The target was a cyanobacterial (Cyanophyceae) protein annotated as containing a putative restriction endonuclease domain, and the sequence used may be just one domain of it. The site took in a loop near its N-terminus, the helix and loop that follow, and neighboring strands.

Target sequence: MTATLPIAHFSITDYHRMIEAGIIGDRRIELINGLLVEMSPEGVEHTYFEENLAKQLEKALAGKAYVRENKPITLADSEPEPDIAVVKLPRSQYLQHHPFAEHILLVVEVAKSSLPYDRTIKKELYAQANIPEYWLVDLQNRRVMVWRSPQGKTYQTELECNLADLLSMAAFPKLSITVASIFAD

The starting design, a 66-residue minibinder: DPEEVLLSDADVAMLARRFRRTRDPFETAVILQILGEAVRAGPDSVVPLSREAREALARFRREARQ

This is the structural model for those sequences.
């Protein structure tokens, strides 16, 4: 017998039906390009610095945008759960659906072991969805990679922000945080 | 050579429980292939399954009775 590994692809509708039927259970799964991908457990460093950044963004953006942590966003063939998503107000619209790409101002991934995946697969995913800005917080090198201006599967602008730099969203250029403050312990 | 198979709600529940417990990539892929058909077709539906999926389903059914 040939050991062929069948690969099932799922639409967003299929995926939501699986969730509603309880099929996923407690498994930490994302839908990525039609495939169910299991997420690794988050380490202590990831959790700590993700929370630092989320709190700073919430403070800086109070009244201007909604900061979501570890919650789904719904794209054409994917439903990832980015560490942080900054989305448009009003928050009440997300009682009807998760944010779509048109609602999203920024996605942030905090990475150490997942750095290759977040720098390649996730970047391509977010660019293809026309998410205007993507930040990768690189815990290994203590820097933030910033991508803007999506076109197809790529971003046209790439910046590297080191500890000495200020970091701001293109959507709110007058609101900045220091990169050093993200990595403060 | 897909053939149509009736998938009951009990089959779906059994497969879902197995999906949540297994860490075998081949078993996971086969279970998701079957569940994908079931999710698209609805409850207590007849779905086309490949020979490999039908053989796996028969095995899972036997193991569930034990």
């Amino acid at each position: 017998m040939t050991a062929t590994l069948p690969i099932a692809h799922f639409s967003i509708t299929d995926y939501h039906r699986m969730i509603e039927a309880g099929i996923i259970g407690d498994r930490r799964i994302e839908l990525i390009n039609g495939l169910l991908v299991e997420m690794s457990p988050e380490g202590v460093e990831h959790t700590y610095f993700e929370e630092n950044l989320a709190k700073q963004l919430e403070k800086a953006l109070a009244g201007k945008a909604y900061v979501r942590e570890n919650k789904p966003i719904t794209l054409a063939d994917s439903e990832p759960e980015p560490d942080i998503a900054v989305v448009k107000l009003p928050r009440s619209q997300y009682l009807q659906h998760h944010p779509f790409a048109e609602h999203i101002l920024l996605v942030v991934e905090v990475a150490k072991s997942s750095l290759p995946y977040d720098r390649t697969i996730k970047k391509e995913l977010y660019a293809q969805a026309n998410i205007p800005e993507y930040w990768l917080v690189d815990l290994q090198n203590r820097r933030v990679m910033v991508w803007r201006s999506p076109q197809g599967k790529t971003y046209q602008t790439e910046l590297e922000c080191n500890l000495a730099d200020l970091l701001s969203m293109a959507a709110f250029p007058k609101l900045s945080i220091t990169v050093a403050s993200i990595f403060a312990d | 050579d897909p053939e149509e198979v009736l998938l009951s709600d009990a089959d779906v529940a059994m497969l879902a429980r197995r999906f949540r417990r297994t860490r075998d990539p081949f078993e996971t892929a086969v279970i998701l292939q079957i569940l994908g058909e079931a999710v698209r077709a609805g409850p207590d539906s007849v779905v086309p399954l490949s020979r490999e999926a039908r053989e796996a389903l028969a095995r899972f059914r036997r193991e569930a009775r034990q």

Every structure and every effect on binding described here was computed, and none was measured. At the start, the binder's first helix lay against target Ile23, Ile24 and Arg27, while its second helix stretched from target Leu5 and Pro6 past Phe10 to Asp14, Arg17 and Met18. Each mutant was built on, and compared with, the best design up to that point, called the parent.

The first mutation, Q33T, shortened a glutamine in the binder's second helix that rested against target Pro6. The mutant was a poorer predicted binder, and the starting design remained the parent. The complex could not be modelled with confidence, so there were no new contacts to read. Threonine has less reach than glutamine and its branched side chain sits less easily in a helix, either of which may have mattered.

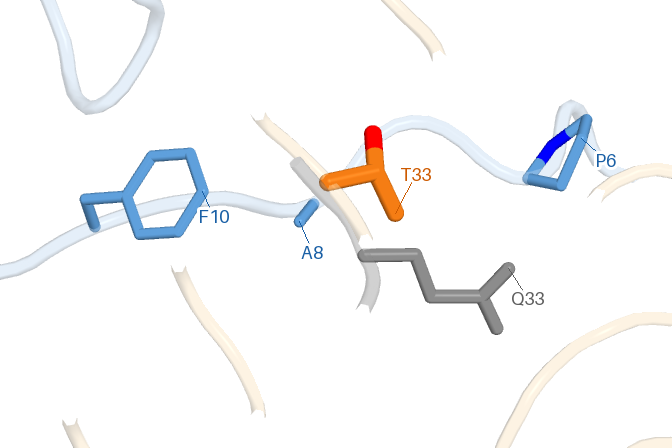
Q33T beside target Pro6, Ala8 and Phe10, with the old side chain in gray, the new one in orange and target residues in blue. In every panel, a dashed line is a polar contact in that particular model; the text follows the consensus of the predictions, so the two can differ.

F26E put a negative charge early in the second helix, where binder Phe26 had leaned on target Leu5. This gave a far better predicted binder, which became the parent. Glu26 made no lasting contact with the target, so the contacts did not explain the gain. Glutamate is generally favorable near a helix's N-terminus, and it may have suited this position better than a large hydrophobic ring.

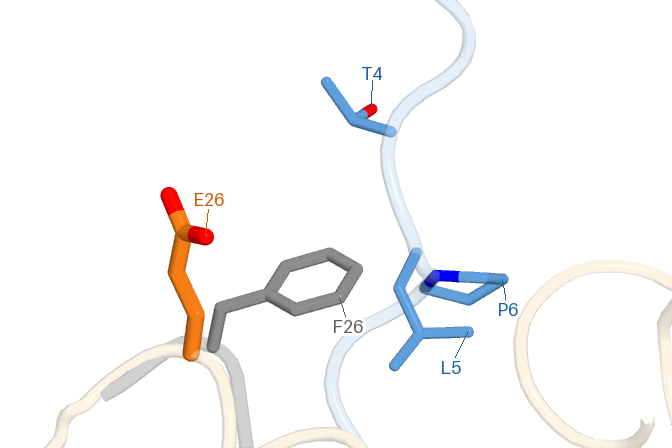
F26E with target Thr4, Leu5 and Pro6.

V30I+Q33T altered neighboring turns of the same helix. In the parent, binder Val30 only grazed target Leu5, and Gln33 hydrogen-bonded to the backbone of target Pro6. The pair made a far poorer predicted binder and was dropped. Ile30 settled against Leu5, but Thr33 merely brushed Pro6 and Ala8, and binder Arg20 lost touch with target Gly25. Given the earlier result for Q33T alone, a threonine too short to reach the target backbone was the likelier cause.

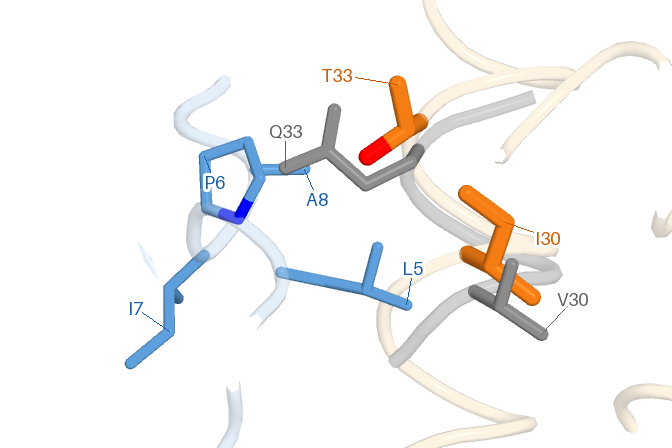
V30I+Q33T with target Leu5, Pro6, Ile7 and Ala8.

A16K+E37L changed both interface helices. Binder Ala16 had sat against target Ile23, while Glu37 had no consistent partner. The result was a better predicted binder, and both mutations were carried forward. Lys16 hydrogen-bonded to the backbone of target Ala21, and Leu37 lay against target Ala8 and Phe10. Binder Gln33 now touched Phe10 and bonded to the Ala8 backbone, and binder Thr28 bonded to target Arg27. In exchange, binder Phe19 left target Ile29, and binder Arg20 left target Gly22 and Ile24. Lysine can reach the exposed carbonyls at a helix's end, and leucine suits a nonpolar patch better than glutamate, but neither mutation was tested alone, so the credit could not be divided.

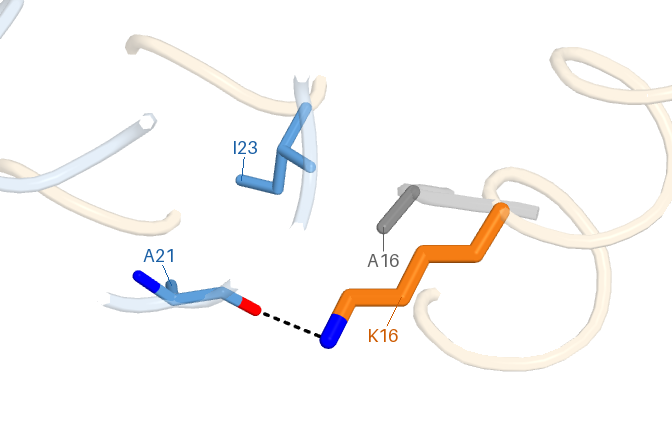
A16K with target Ala21 and Ile23.

K16Y then placed an aromatic ring where the binder's lysine had bonded to the target Ala21 backbone. It proved a far poorer predicted binder, so Lys16 stayed. Tyr16 bonded to the backbone of target Gly22 instead and touched Ile23, while binder Val39 gained a backbone hydrogen bond to target Arg17 and binder Arg40 met target Phe10. These additions did not account for the decline. Perhaps a rigid, neutral ring could not replace a flexible, charged group at the end of the target helix.

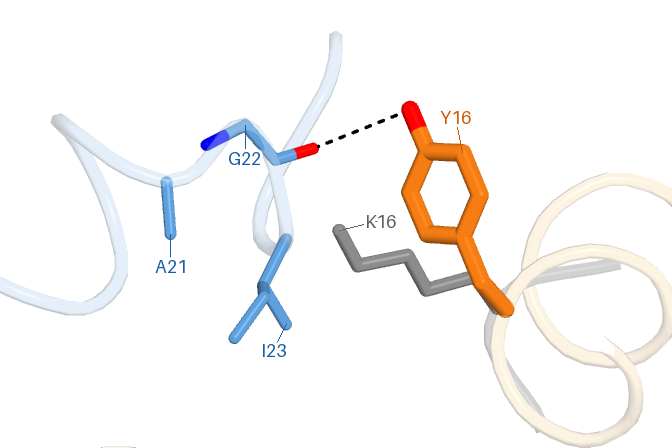
K16Y with target Ala21, Gly22 and Ile23.

In T28N, asparagine replaced the binder threonine that hydrogen-bonded to target Arg27. This was a poorer predicted binder and was not kept. Asn28 bonded to target Glu38 instead, and contacts disappeared between binder Phe19 and target Ile24 and between binder Ser50 and target Pro6. The change of partner may have shifted the binder enough to loosen its fit elsewhere.

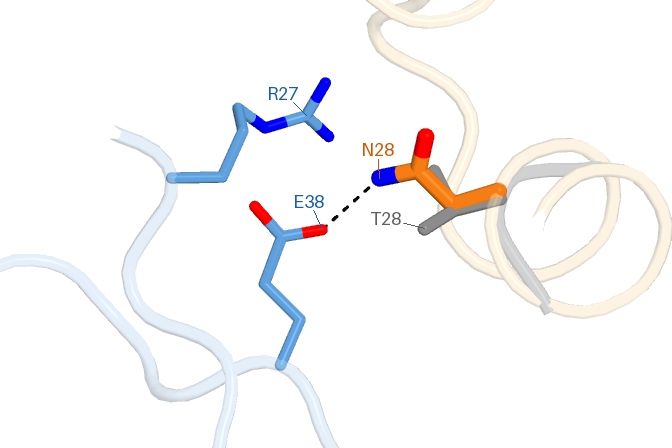
T28N with target Arg27 and Glu38.

A29Q lengthened the next binder residue, an alanine with no regular target contact in this parent. The mutant was a better predicted binder and took over as parent. Gln29 hydrogen-bonded to the backbone of target Leu36. Its long, helix-friendly side chain apparently spanned a gap that alanine could not, tying the second helix to a target strand.

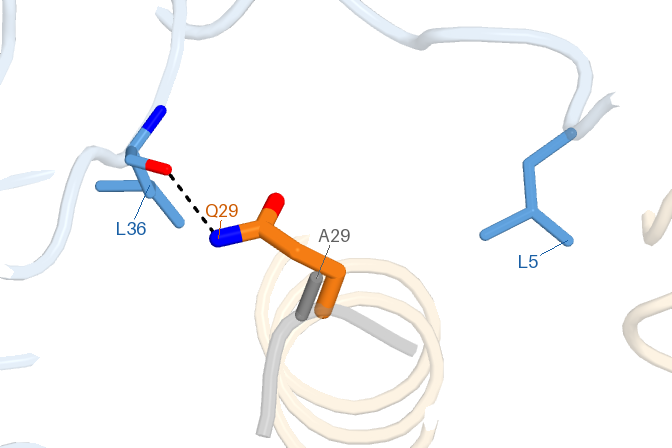
A29Q with target Leu5 and Leu36.

D9P introduced proline into the binder's first helix, at an aspartate that did not engage the target. Predicted binding was essentially unchanged, and the parent stood. Pro9 also stayed clear of the target. A helix often tolerates proline in its first turn, which could explain the indifference.

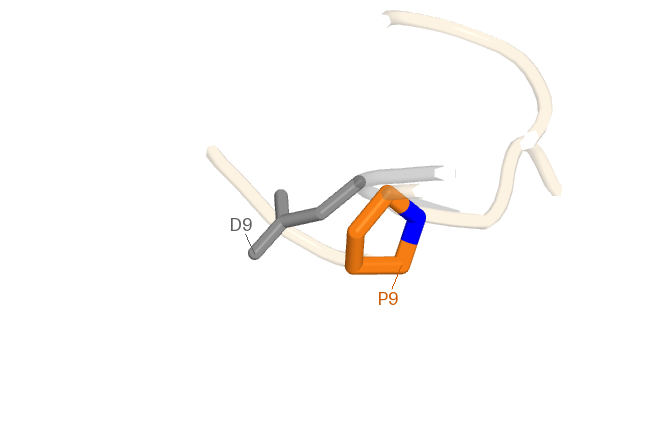
D9P, with no target residue near enough to be drawn.

L35Y enlarged a second-helix leucine that nestled against target Ile23. A poorer predicted binder resulted, and Leu35 was retained. Tyr35 kept the Ile23 contact, reached target Met18 and Ala21, and hydrogen-bonded to the Ala21 backbone. The broader contact did not explain the loss, though the ring may have crowded the place where binder Lys16 also met Ala21.

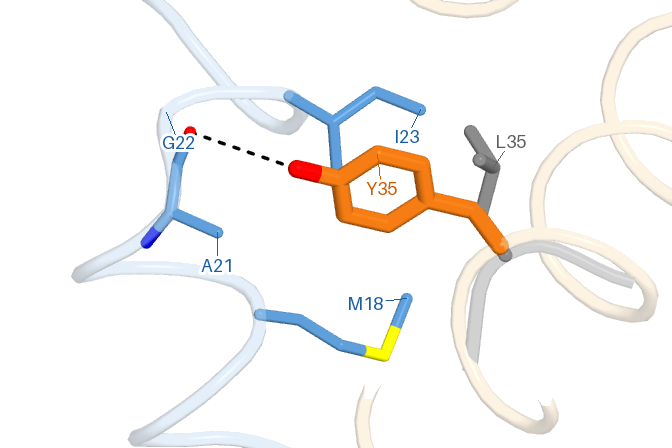
L35Y with target Met18, Ala21, Gly22 and Ile23.

F19L+V30I paired a smaller side chain with a larger one. Binder Phe19 had lain against target Ile24 and Arg27, with a backbone hydrogen bond to the latter, and Val30 no longer held any target contact. The mutant was about level with the parent as a predicted binder and was not adopted. Leu19 kept the backbone bond but moved its side chain to target Ile23, and Ile30 found no partner. Binder Thr28, Leu32 and Arg40 gained packing with target Arg27, Ile29 and Asp14, respectively, while binder Arg23 lost its packing with Arg27. The gains and losses may simply have balanced.

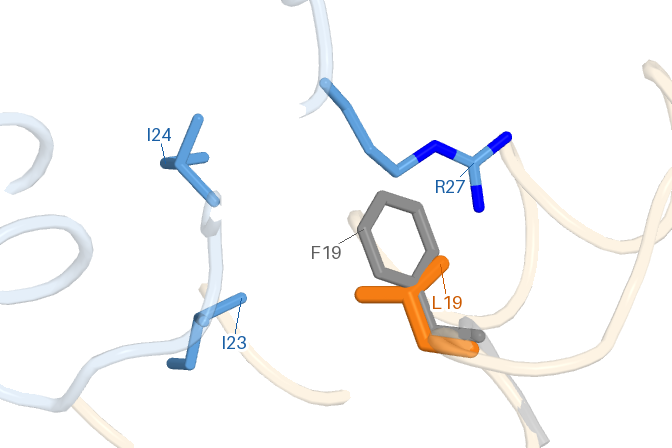
F19L with target Ile23, Ile24 and Arg27.

V30I was next made alone, adding a carbon to that unengaged binder valine. It was neither a better nor a poorer predicted binder, and the parent was unchanged. Ile30 again formed no stable contact. This suggested that F19L had also been close to neutral in the preceding pair.

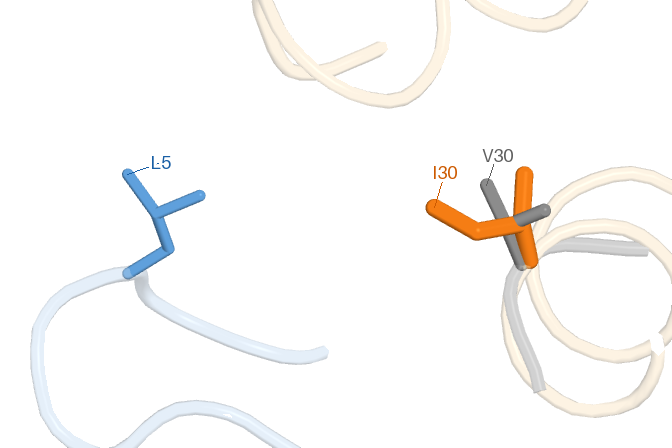
V30I with target Leu5.

V30I+E52A combined the same mutation with the trimming of binder Glu52, a third-helix residue that touched target Leu5. Predicted binding again stayed about the same, and neither mutation was kept. Ile30 and Ala52 both stood apart from the target, so the contact between Glu52 and Leu5 seemed to contribute little.

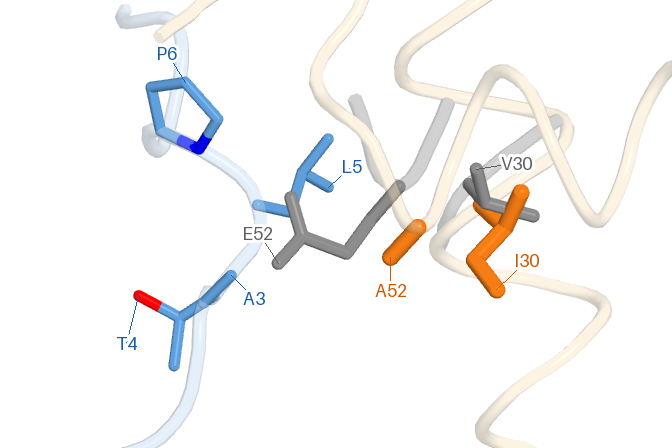
V30I+E52A with target Ala3, Thr4, Leu5 and Pro6.

E26I+G36H replaced binder Glu26, which had no fixed target partner, and Gly36, which lightly touched target Phe10 and Met18. The mutant was a far poorer predicted binder and was discarded. No reliable placement on the target emerged. Histidine may have lacked room where glycine let the helix approach closely, or a hydrophobic residue at position 26 may have undone the benefit of F26E. The pair could not distinguish these possibilities.

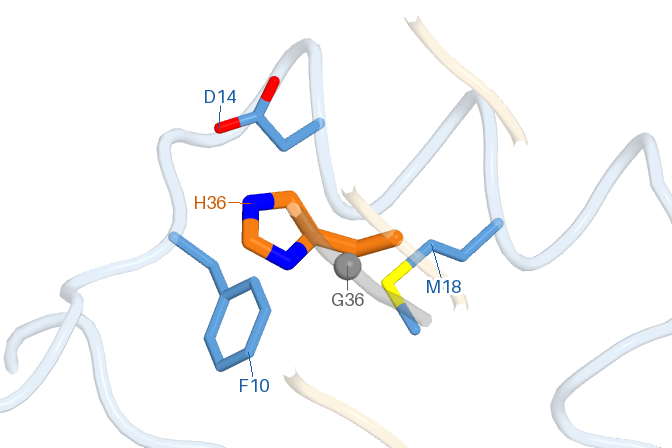
G36H with target Phe10, Asp14 and Met18.

F19W put a larger ring in place of binder Phe19, the residue lying against target Ile24 and Arg27. That made a far poorer predicted binder, leaving Phe19 in the parent. Trp19 kept the backbone bond and packing with Arg27, reached target Ile29 and hydrogen-bonded to the target Ile23 backbone, but it lost Ile24. Since Leu19 had also left Ile24 without evident harm, the bulk of tryptophan was a more plausible cause than that lost contact.

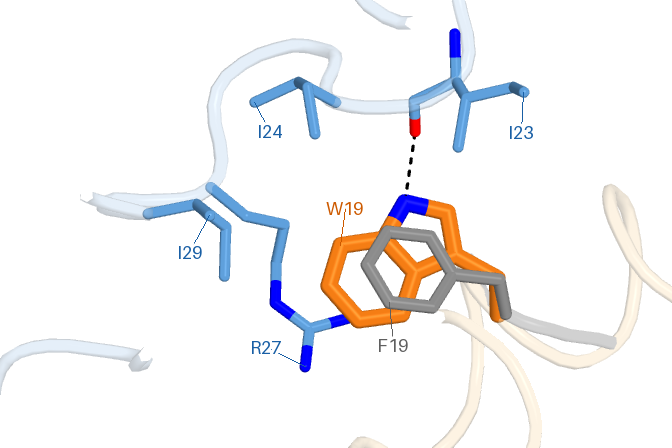
F19W with target Ile23, Ile24, Arg27 and Ile29.

Q33Y+R40Y exchanged two polar binder residues for tyrosines. Gln33 had fitted against target Ile7, Ala8 and Phe10 and bonded to the Ala8 backbone, while Arg40 bonded to the backbone of target His9 and formed a salt bridge with Asp14. The mutant was a far poorer predicted binder and was set aside. Its position on the target was too uncertain to interpret. Tyrosine cannot supply arginine's charge and might not fit where glutamine did, but the two effects were not separated.

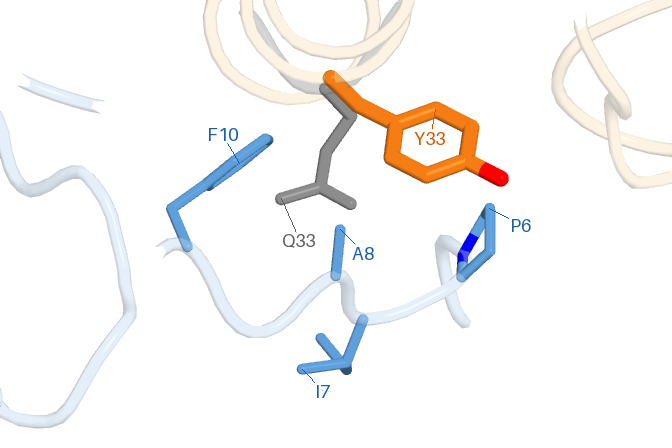
Q33Y with target Pro6, Ile7, Ala8 and Phe10.

The best design overall carried A16K+F26E+A29Q+E37L. It was a far better predicted binder than the starting design, and its interface was modelled with confidence.

Final sequence: DPEEVLLSDADVAMLKRRFRRTRDPEETQVILQILGLAVRAGPDSVVPLSREAREALARFRREARQ

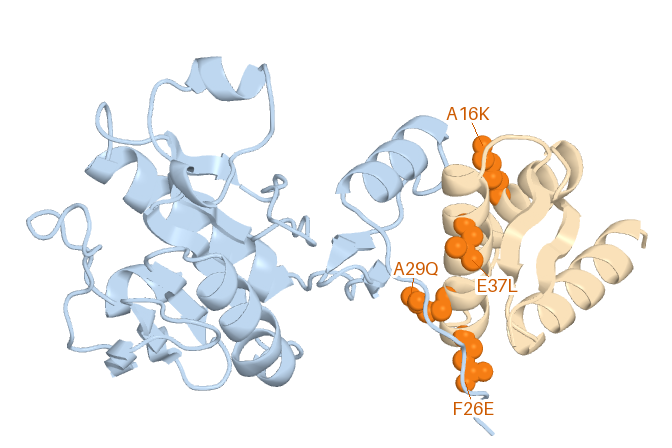
The whole final complex, with the target in pale blue, the binder in pale orange and the side chains that differ from the start as orange spheres.

For this target, the predictions favored long polar side chains that reached exposed backbone: binder Lys16 to target Ala21, Gln29 to Leu36, Gln33 to Ala8, and Arg40 to His9, with Arg40 also pairing with target Asp14. They favored moderately sized hydrophobic residues alongside these, with binder Leu35 on target Ile23, Leu37 on Ala8 and Phe10, and phenylalanine or leucine at binder position 19, whose backbone bonded to target Arg27. Binder Leu32 and Val39 added packing on target Leu36 and Met18, though neither was varied. Threonine was preferred to asparagine at binder position 28, facing Arg27, and glutamate to phenylalanine at position 26, while the changes tried at 9, 30 and 52 mattered little. The predictions argued against threonine at binder position 33, tyrosine at 16 or 35, tryptophan at 19, and the combinations E26I+G36H and Q33Y+R40Y. Larger rings often touched more of this site without improving predicted binding.